The target was the sporulation protein YqfC from Blautia.

Target sequence: MEKRLNWKDNLVKAAGIPEDLAYGQPVVTVTGHRRAVIQNYRGILLYTSEKLVLRTSHGIVTVCGKDLQILSYCGDEMEITGWIGDIHLG

Starting nanobody, numbered sequentially along the chain: QVQLQESGGGLVQAGGSLRLSCAASGRTSSLLRMGWFRQAPGKEREFVAAVFWGGGNTYNADSVKGRFTISRDNAKNTVSLQMNSLKPEDTAVYYCAADRLGTRGDEGPDYWGQGTQVTVSS

Folding the sequences together gives this model.
């Protein structure tokens, strides 16, 4: 179902990021402590500067840290920044 | 259920300033973000600015970057839009909008206010 209105005017999509074909399993890509891309999540259950909790079809993904910020969405993926201390795959 | 009520619209001369406010009521602990959209006559509704409730970060459409500032007061469940250096092309109905936790965050707003008219005269 195509979205007619979004929270951004479609300014920035992450170009060239391949979609994960693992049948909806969550994929978390972490670059050091400062950036993560989370693919195939189903919903955002909690978002604070210290914790991001995502529902997925295969369990709960929890990111803990400091100054966590959601930077962008593109398709089924989310990019976050901040200081990432822990990622738990439930 | 969340209800949104805008205030602060009106008539202002080009170059002037105006501050919009939006009060949220109901189950506001379930909010992911709040923000503003606008719709000029004969045009589609477009995004203006938003703030994430939990993280507090903000972002704006390019057309208002540097001129509009969104802010929030979680204790009052209120967001405000400070609009500076207004231009006639900013004339529109401004809508407060919000979405909730539990969504993917890319599906657009779940809740809308009734809108408030902003008219910028030359």
């Amino acid at each position: 179902m195509e979205k007619r209105l979004n929270w951004k005017d479609n300014l920035v999509k992450a170009a060239g990021i391949p979609e994960d074909l693992a049948y909806g399993q969550p994929v978390v890509t972490v670059t050091g402590h400062r950036r993560a891309v989370i693919q195939n999540y189903r919903g955002i259950l909690l978002y604070t500067s210290e914790k991001l909790v995502l529902r997925t079809s295969h369990g709960i993904v929890t990111v803990c840290g400091k100054d966590l910020q959601i930077l962008s969405y593109c398709g089924d993926e989310m990019e976050i920044t901040g200081w990432i201390g822990d990622i738990h795959l439930g | 259920q969340v209800q949104l009520q805008e205030s602060g619209g009106g008539l202002v001369q080009a170059g002037g300033s105006l501050r919009l406010s939006c009060a949220a009521s109901g189950r506001t602990s379930s909010l992911l973000r709040m923000g503003w959209f606008r719709q000029a006559p004969g045009k589609e509704r477009e995004f203006v600015a938003a703030v994430f409730w939990g993280g507090g970060n903000t972002y704006n459409a390019d057309s208002v970057k540097g001129r509009f500032t969104i802010s929030r007061d979680n204790a009052k469940n209120t967001v405000s839009l400070q609009m500076n250096s207004l231009k006639p092309e900013d004339t529109a109905v401004y809508y407060c909008a919000a979405d909730r936790l539990g969504t993917r965050g890319d599906e657009g707003p779940d809740y809308w206010g009734q809108g408030t008219q902003v008219t910028v005269s030359s």

All structures and binding outcomes were predicted from computer-generated interfaces, and none was measured.

## Trial 1: R33E+L101I

R33E+L101I left the nanobody a weaker predicted binder. In the parent, meaning the best design so far, binder R33 lay against target W7 and binder L101 against target I44. The variant could not be placed reliably, so the effects of the charge reversal and the altered branching remained unresolved.

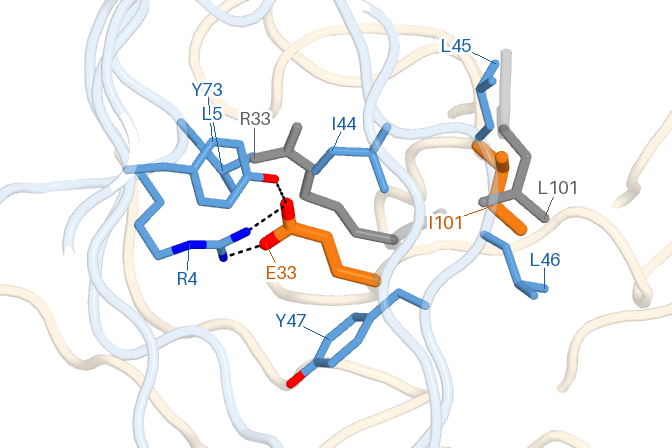
R33E+L101I is shown near target I44, L45 and Y73, with old side chains gray, new ones orange and target residues blue. Throughout, dashed lines are the polar contacts of just the one model drawn; some don't hold up in repeat predictions, and the text doesn't count them.

## Trial 2: R33N

With R33N installed, the nanobody was predicted to be an inferior binder. No dependable binding arrangement emerged. Arginine can lay its long chain and flat, charged tip against a tryptophan ring, and the shorter asparagine probably could not replace that contact with target W7.

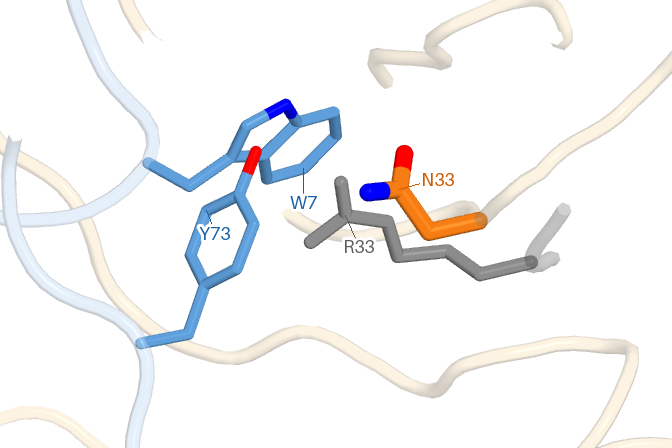
R33N is shown with target W7 and Y73.

## Trial 3: F52Y+L101M

For F52Y+L101M, the predicted change in binding was a decrease. Binder F52 had nestled among target Y47, I70 and Y73, while binder L101 touched target I44. An added hydroxyl may have suited the first site poorly, but the variant's placement was uncertain and neither edit was tested alone.

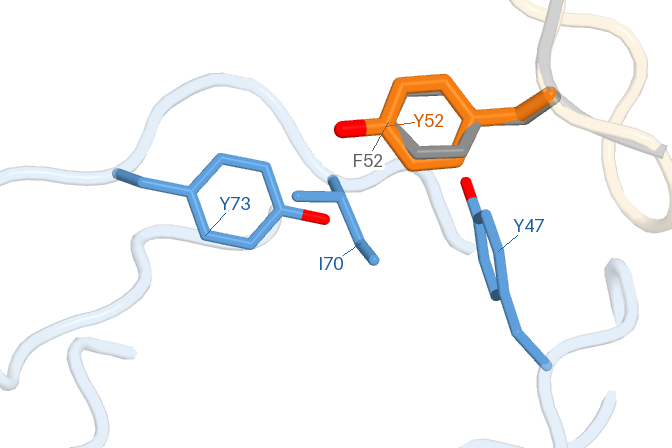
F52Y is overlaid on the parent's pose beside target Y47, I70 and Y73.

## Trial 4: G55H+G108D

Against the parent, G55H+G108D ranked higher for predicted binding and was carried forward. Both glycines had only grazed the target. In CDR2, H55 now rested against target Y47, T48 and S49, with a main-chain hydrogen bond to the Y47 backbone and a further bond to the L68 backbone. In CDR3, D108 bonded to the backbone of target L5 and N6. These additions apparently outweighed contacts lost by binder F52 and N57, although this trial could not divide the credit.

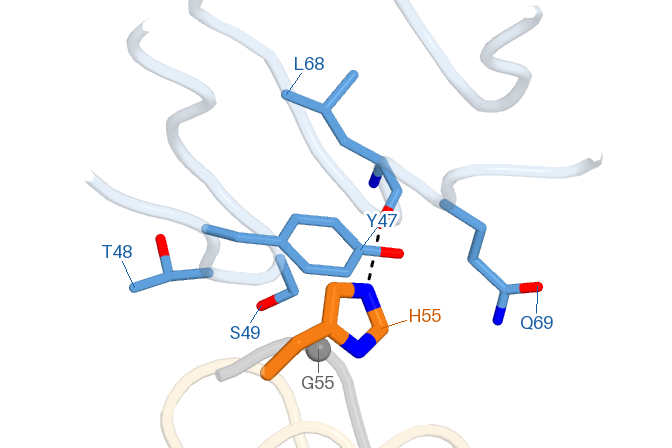
G55H is shown with target Y47, T48, S49 and L68.

## Trial 5: H55F

H55F made the nanobody a weaker predicted binder. Phenylalanine still covered target Y47, T48 and S49 and also reached Q69, but the hydrogen bonds to the Y47 and L68 backbones disappeared. This suggested that the site rewarded histidine's polar ring for more than its bulk.

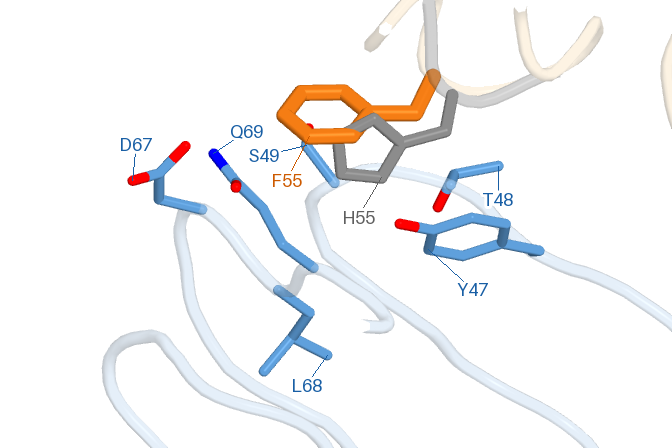
H55F is shown with target Y47, T48, S49, L68 and Q69.

## Trial 6: P109Q

With P109Q in place, the nanobody was a far inferior binder in the prediction. Binder P109 had sat against target W7, and the variant found no reliable pose. Proline both stacks well on aromatic rings and restrains a loop, so flexible glutamine may have removed two advantages at once.

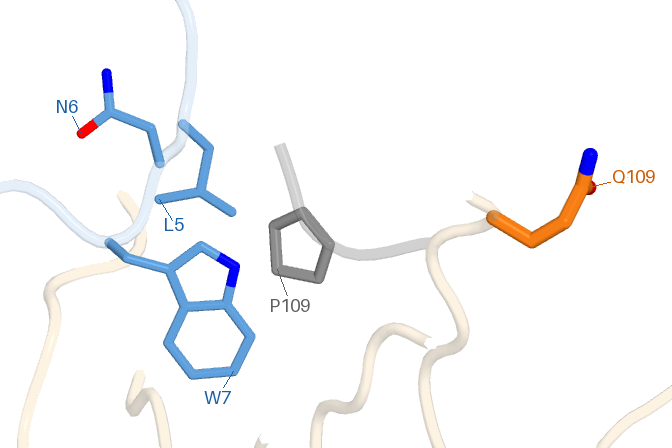
P109Q is overlaid on the parent's pose beside target L5, N6 and W7.

## Trial 7: G105L

G105L brought an increase in predicted binding and joined the parent. Glycine had offered only a backbone hydrogen bond to target Y73. Leucine reached target I44, I70 and Y73 with its side chain, while its backbone bonded to target Y41. Covering this hydrophobic patch was the likely benefit, even though neighboring binder R104 gave up hydrogen bonds.

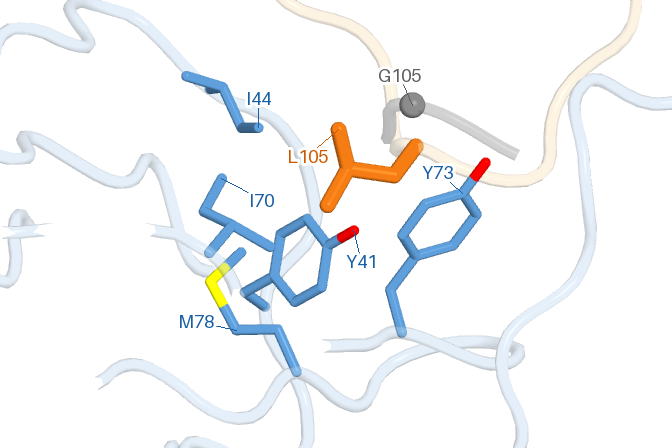
G105L is shown with target Y41, I44, I70 and Y73.

## Trial 8: D108G

Compared with the parent, D108G ranked about equally for predicted binding, and D108 was retained. Restoring glycine removed a salt bridge to target R4 and a hydrogen bond to the backbone of target L5, leaving only glancing contact. Those interactions therefore seemed dispensable, which pointed to G55H as the main contributor in trial 4.

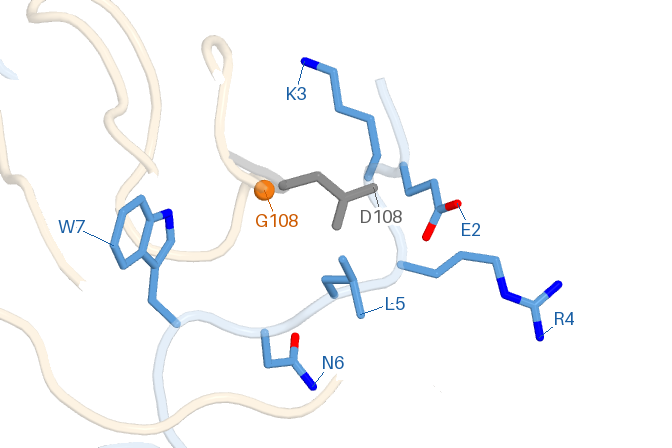
D108G is shown with target residues E2 through W7.

## Trial 9: H55I+D106A

H55I+D106A left the nanobody a far weaker predicted binder. Binder I55 still touched target Y47 and T48 but lost histidine's hydrogen bonds and its reach to S49 and Q69. Binder A106 stayed against target Y73 and G75 without bonding to the G75 backbone. Lost polar contacts at either site, or both, could have caused the drop.

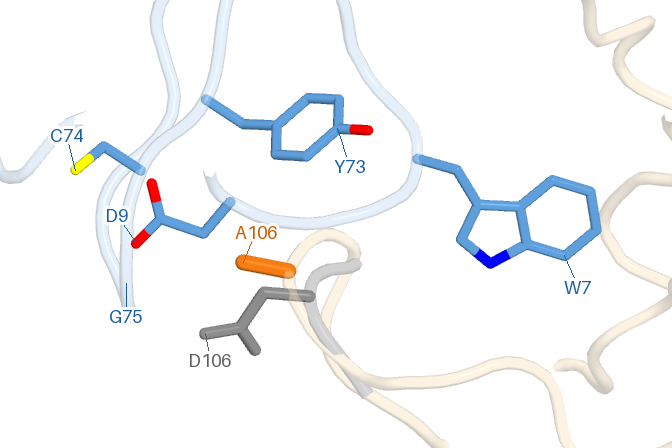
D106A is shown with target Y73, C74 and G75.

## Trial 10: G54L

Carrying G54L, the nanobody was modelled as an inferior binder. Glycine had brushed target Y47 and T48. Leucine made firmer contact with T48, but binder H55 lost touch with target Q69. The larger residue may have disturbed a loop shape that depended on glycine's backbone freedom.

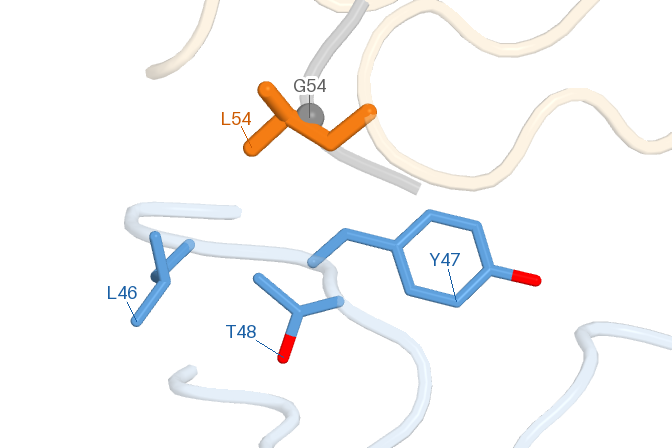
G54L is shown with target L46, Y47 and T48.

## Trial 11: G35M+R104E

For G35M+R104E, the computed change in binding was a large decrease. Binder M35 pressed on target W7, which glycine had scarcely reached. Binder R104 had lain against target Y41, R42 and D76, near the like charge of target R4, whereas E104 formed a salt bridge with target R55. The nanobody shifted, and W7 lost its contact with binder A50 and its hydrogen bond to binder D99. Either crowding at W7 or the loss of arginine's packing could have been responsible.

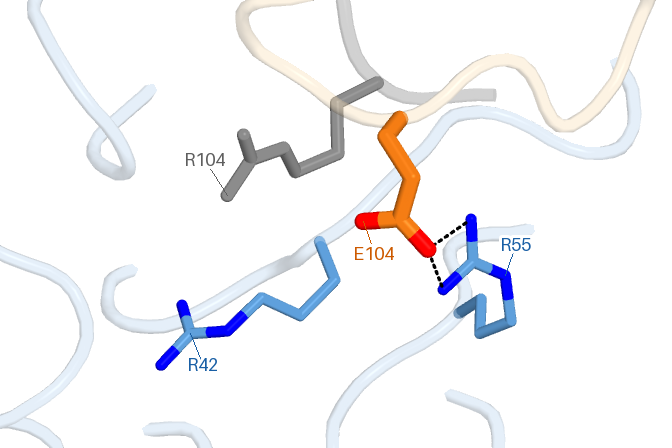
R104E is shown near target R42 and R55, with the parent overlaid on the new pose.

## Trial 12: D106F

Benchmarked against the parent, D106F ranked far lower for predicted binding. Aspartate had touched target Y73 and G75 and hydrogen-bonded to the G75 backbone, while phenylalanine held no lasting contact. Consistent with trial 9, this position appeared to prefer a compact side chain able to accept a hydrogen bond.

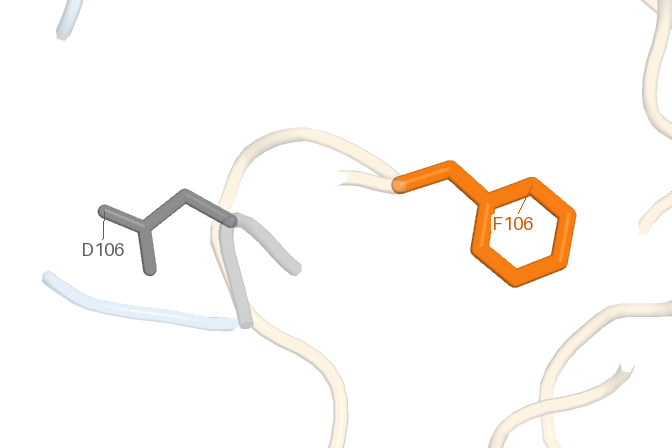
D106F is shown with the parent overlaid on the new pose and no target residue near enough to draw.

## Trial 13: R33F

R33F made the nanobody a far weaker predicted binder. In this parent, arginine both leaned on target W7 and hydrogen-bonded to target Y73. The variant could not be positioned with confidence. Together with R33N, the result suggested that neither a short polar group nor an aromatic ring could supply arginine's combination of reach, charge and hydrogen bonding.

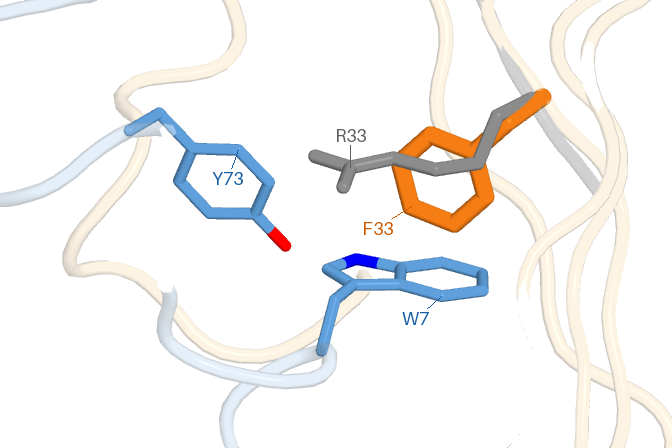
R33F is overlaid on the parent's pose beside target W7 and Y73.

## Trial 14: G102L

With G102L installed, the nanobody was expected to bind less well. The backbone pairing with target I44 survived and leucine added contact with target L45, but the backbone hydrogen bond to target R55 was lost. Glycine probably allowed a main-chain geometry worth more than the extra hydrophobic contact.

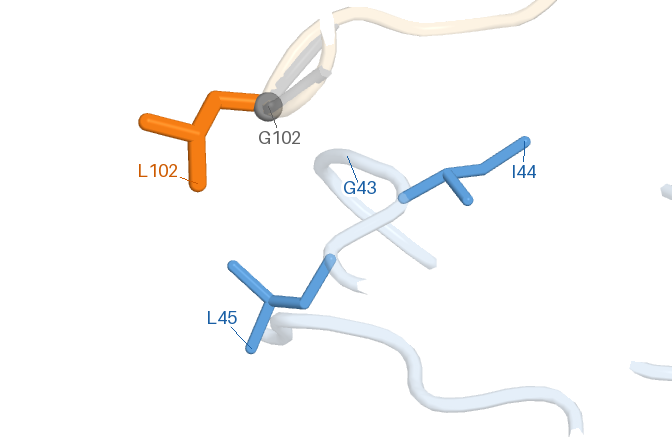
G102L is shown with target G43, I44 and L45.

## Trial 15: L105I+D108L

L105I+D108L produced a decrease in predicted binding. Binder I105 kept leucine's contacts with target Y41, I44, I70 and Y73. Binder L108 touched target L5 but lost the hydrogen bond to its backbone and the salt bridge to target R4. Because D108G had shed those same bonds harmlessly, the contacts did not explain the decline.

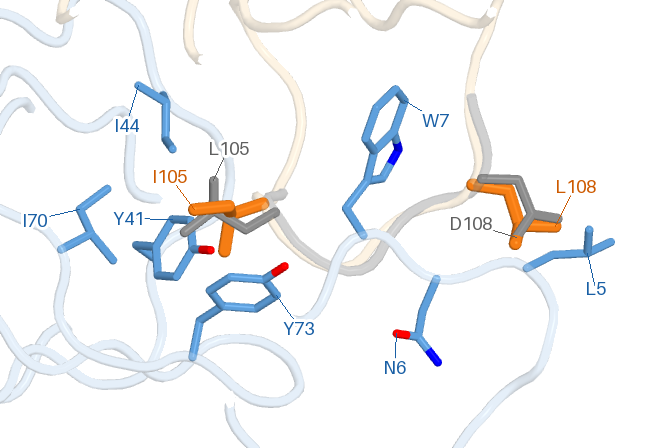
L105I+D108L is shown with target L5, Y41, I44, I70 and Y73.

## Trial 16: N57Q

Relative to the parent, N57Q ranked higher for predicted binding and was kept. Glutamine preserved asparagine's hydrogen bond to target Y47, while adding contact with target Q69 and a bond to the backbone of target I70. Its extra methylene probably helped the amide bridge these strands. Elsewhere, binder R33 and H55 gained hydrogen bonds, and binder D99 lost its bond to target W7.

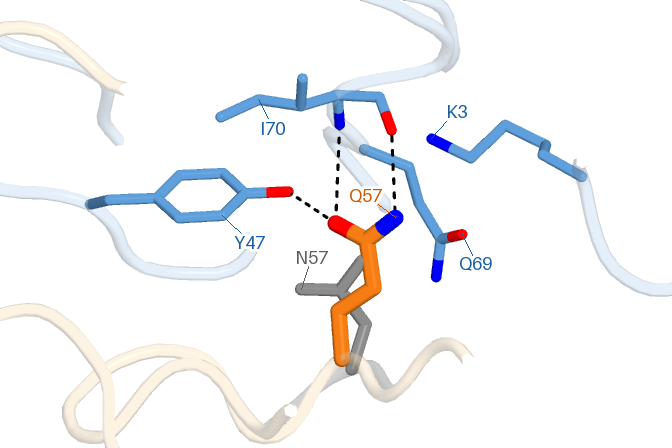
N57Q is shown with target Y47, Q69 and I70.

## Trial 17: D99K

D99K left the nanobody a far weaker predicted binder. Lysine touched target W7 as aspartate had, but the nanobody moved. Binder R33 lost its hydrogen bond to the W7 backbone, binder H55 a bond to target Y47, and binder D108 its salt bridge to target K8. The longer, oppositely charged side chain may have disrupted the arrangement around W7.

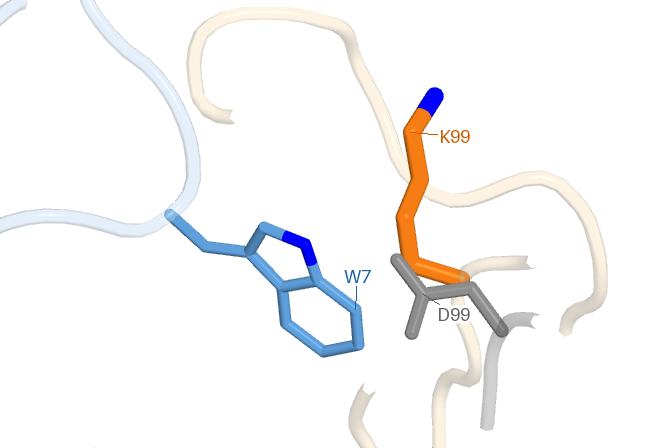
D99K is shown with target W7.

## The resulting design

The best design came from trial 16 and carried G55H+N57Q+G105L+G108D. It ranked far above the start for predicted binding, and its interface was modelled with confidence.

Final sequence: QVQLQESGGGLVQAGGSLRLSCAASGRTSSLLRMGWFRQAPGKEREFVAAVFWGHGQTYNADSVKGRFTISRDNAKNTVSLQMNSLKPEDTAVYYCAADRLGTRLDEDPDYWGQGTQVTVSS

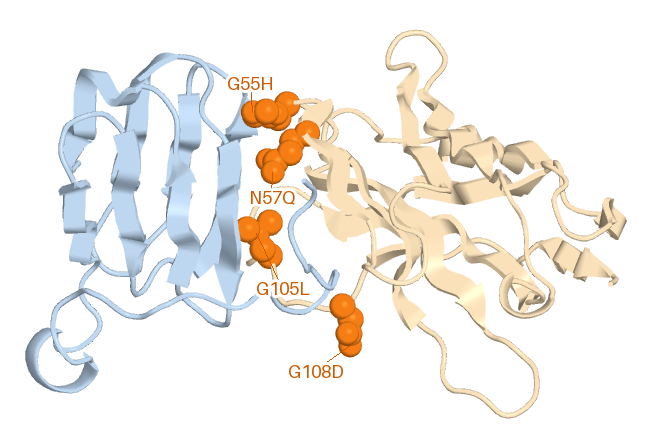
The final complex is shown with the target pale blue, the binder pale orange and the side chains changed from the start as orange spheres.

## What the predictions favored

The predictions favored a binder that surrounded target W7, here with R33, F37, F47, A50, D99 and P109. Within that group, they preferred a long, positive arginine at 33, a short, acidic aspartate at 99 and a rigid proline at 109.

Along the target's strands, they favored hydrogen-bonding side chains in CDR2: histidine at 55 beside target Y47 and L68, and glutamine at 57 between target Y47 and I70. In CDR3, they favored hydrophobic leucine at 105 over target I44, I70 and Y73, glycine at 102 alongside target I44 and R55, and aspartate at 106 beside the backbone of target G75. Binder position 108 accepted aspartate or glycine about equally.

The changes to avoid were bulk at binder G54 or G102, nonpolar replacements at 33, 55 or 106, charge reversal at 99 and loss of the proline at 109. Added hydrophobic surface was favored where it covered a matching patch, but generally not where it replaced a hydrogen bond to the target's strand edges or loops without forming another.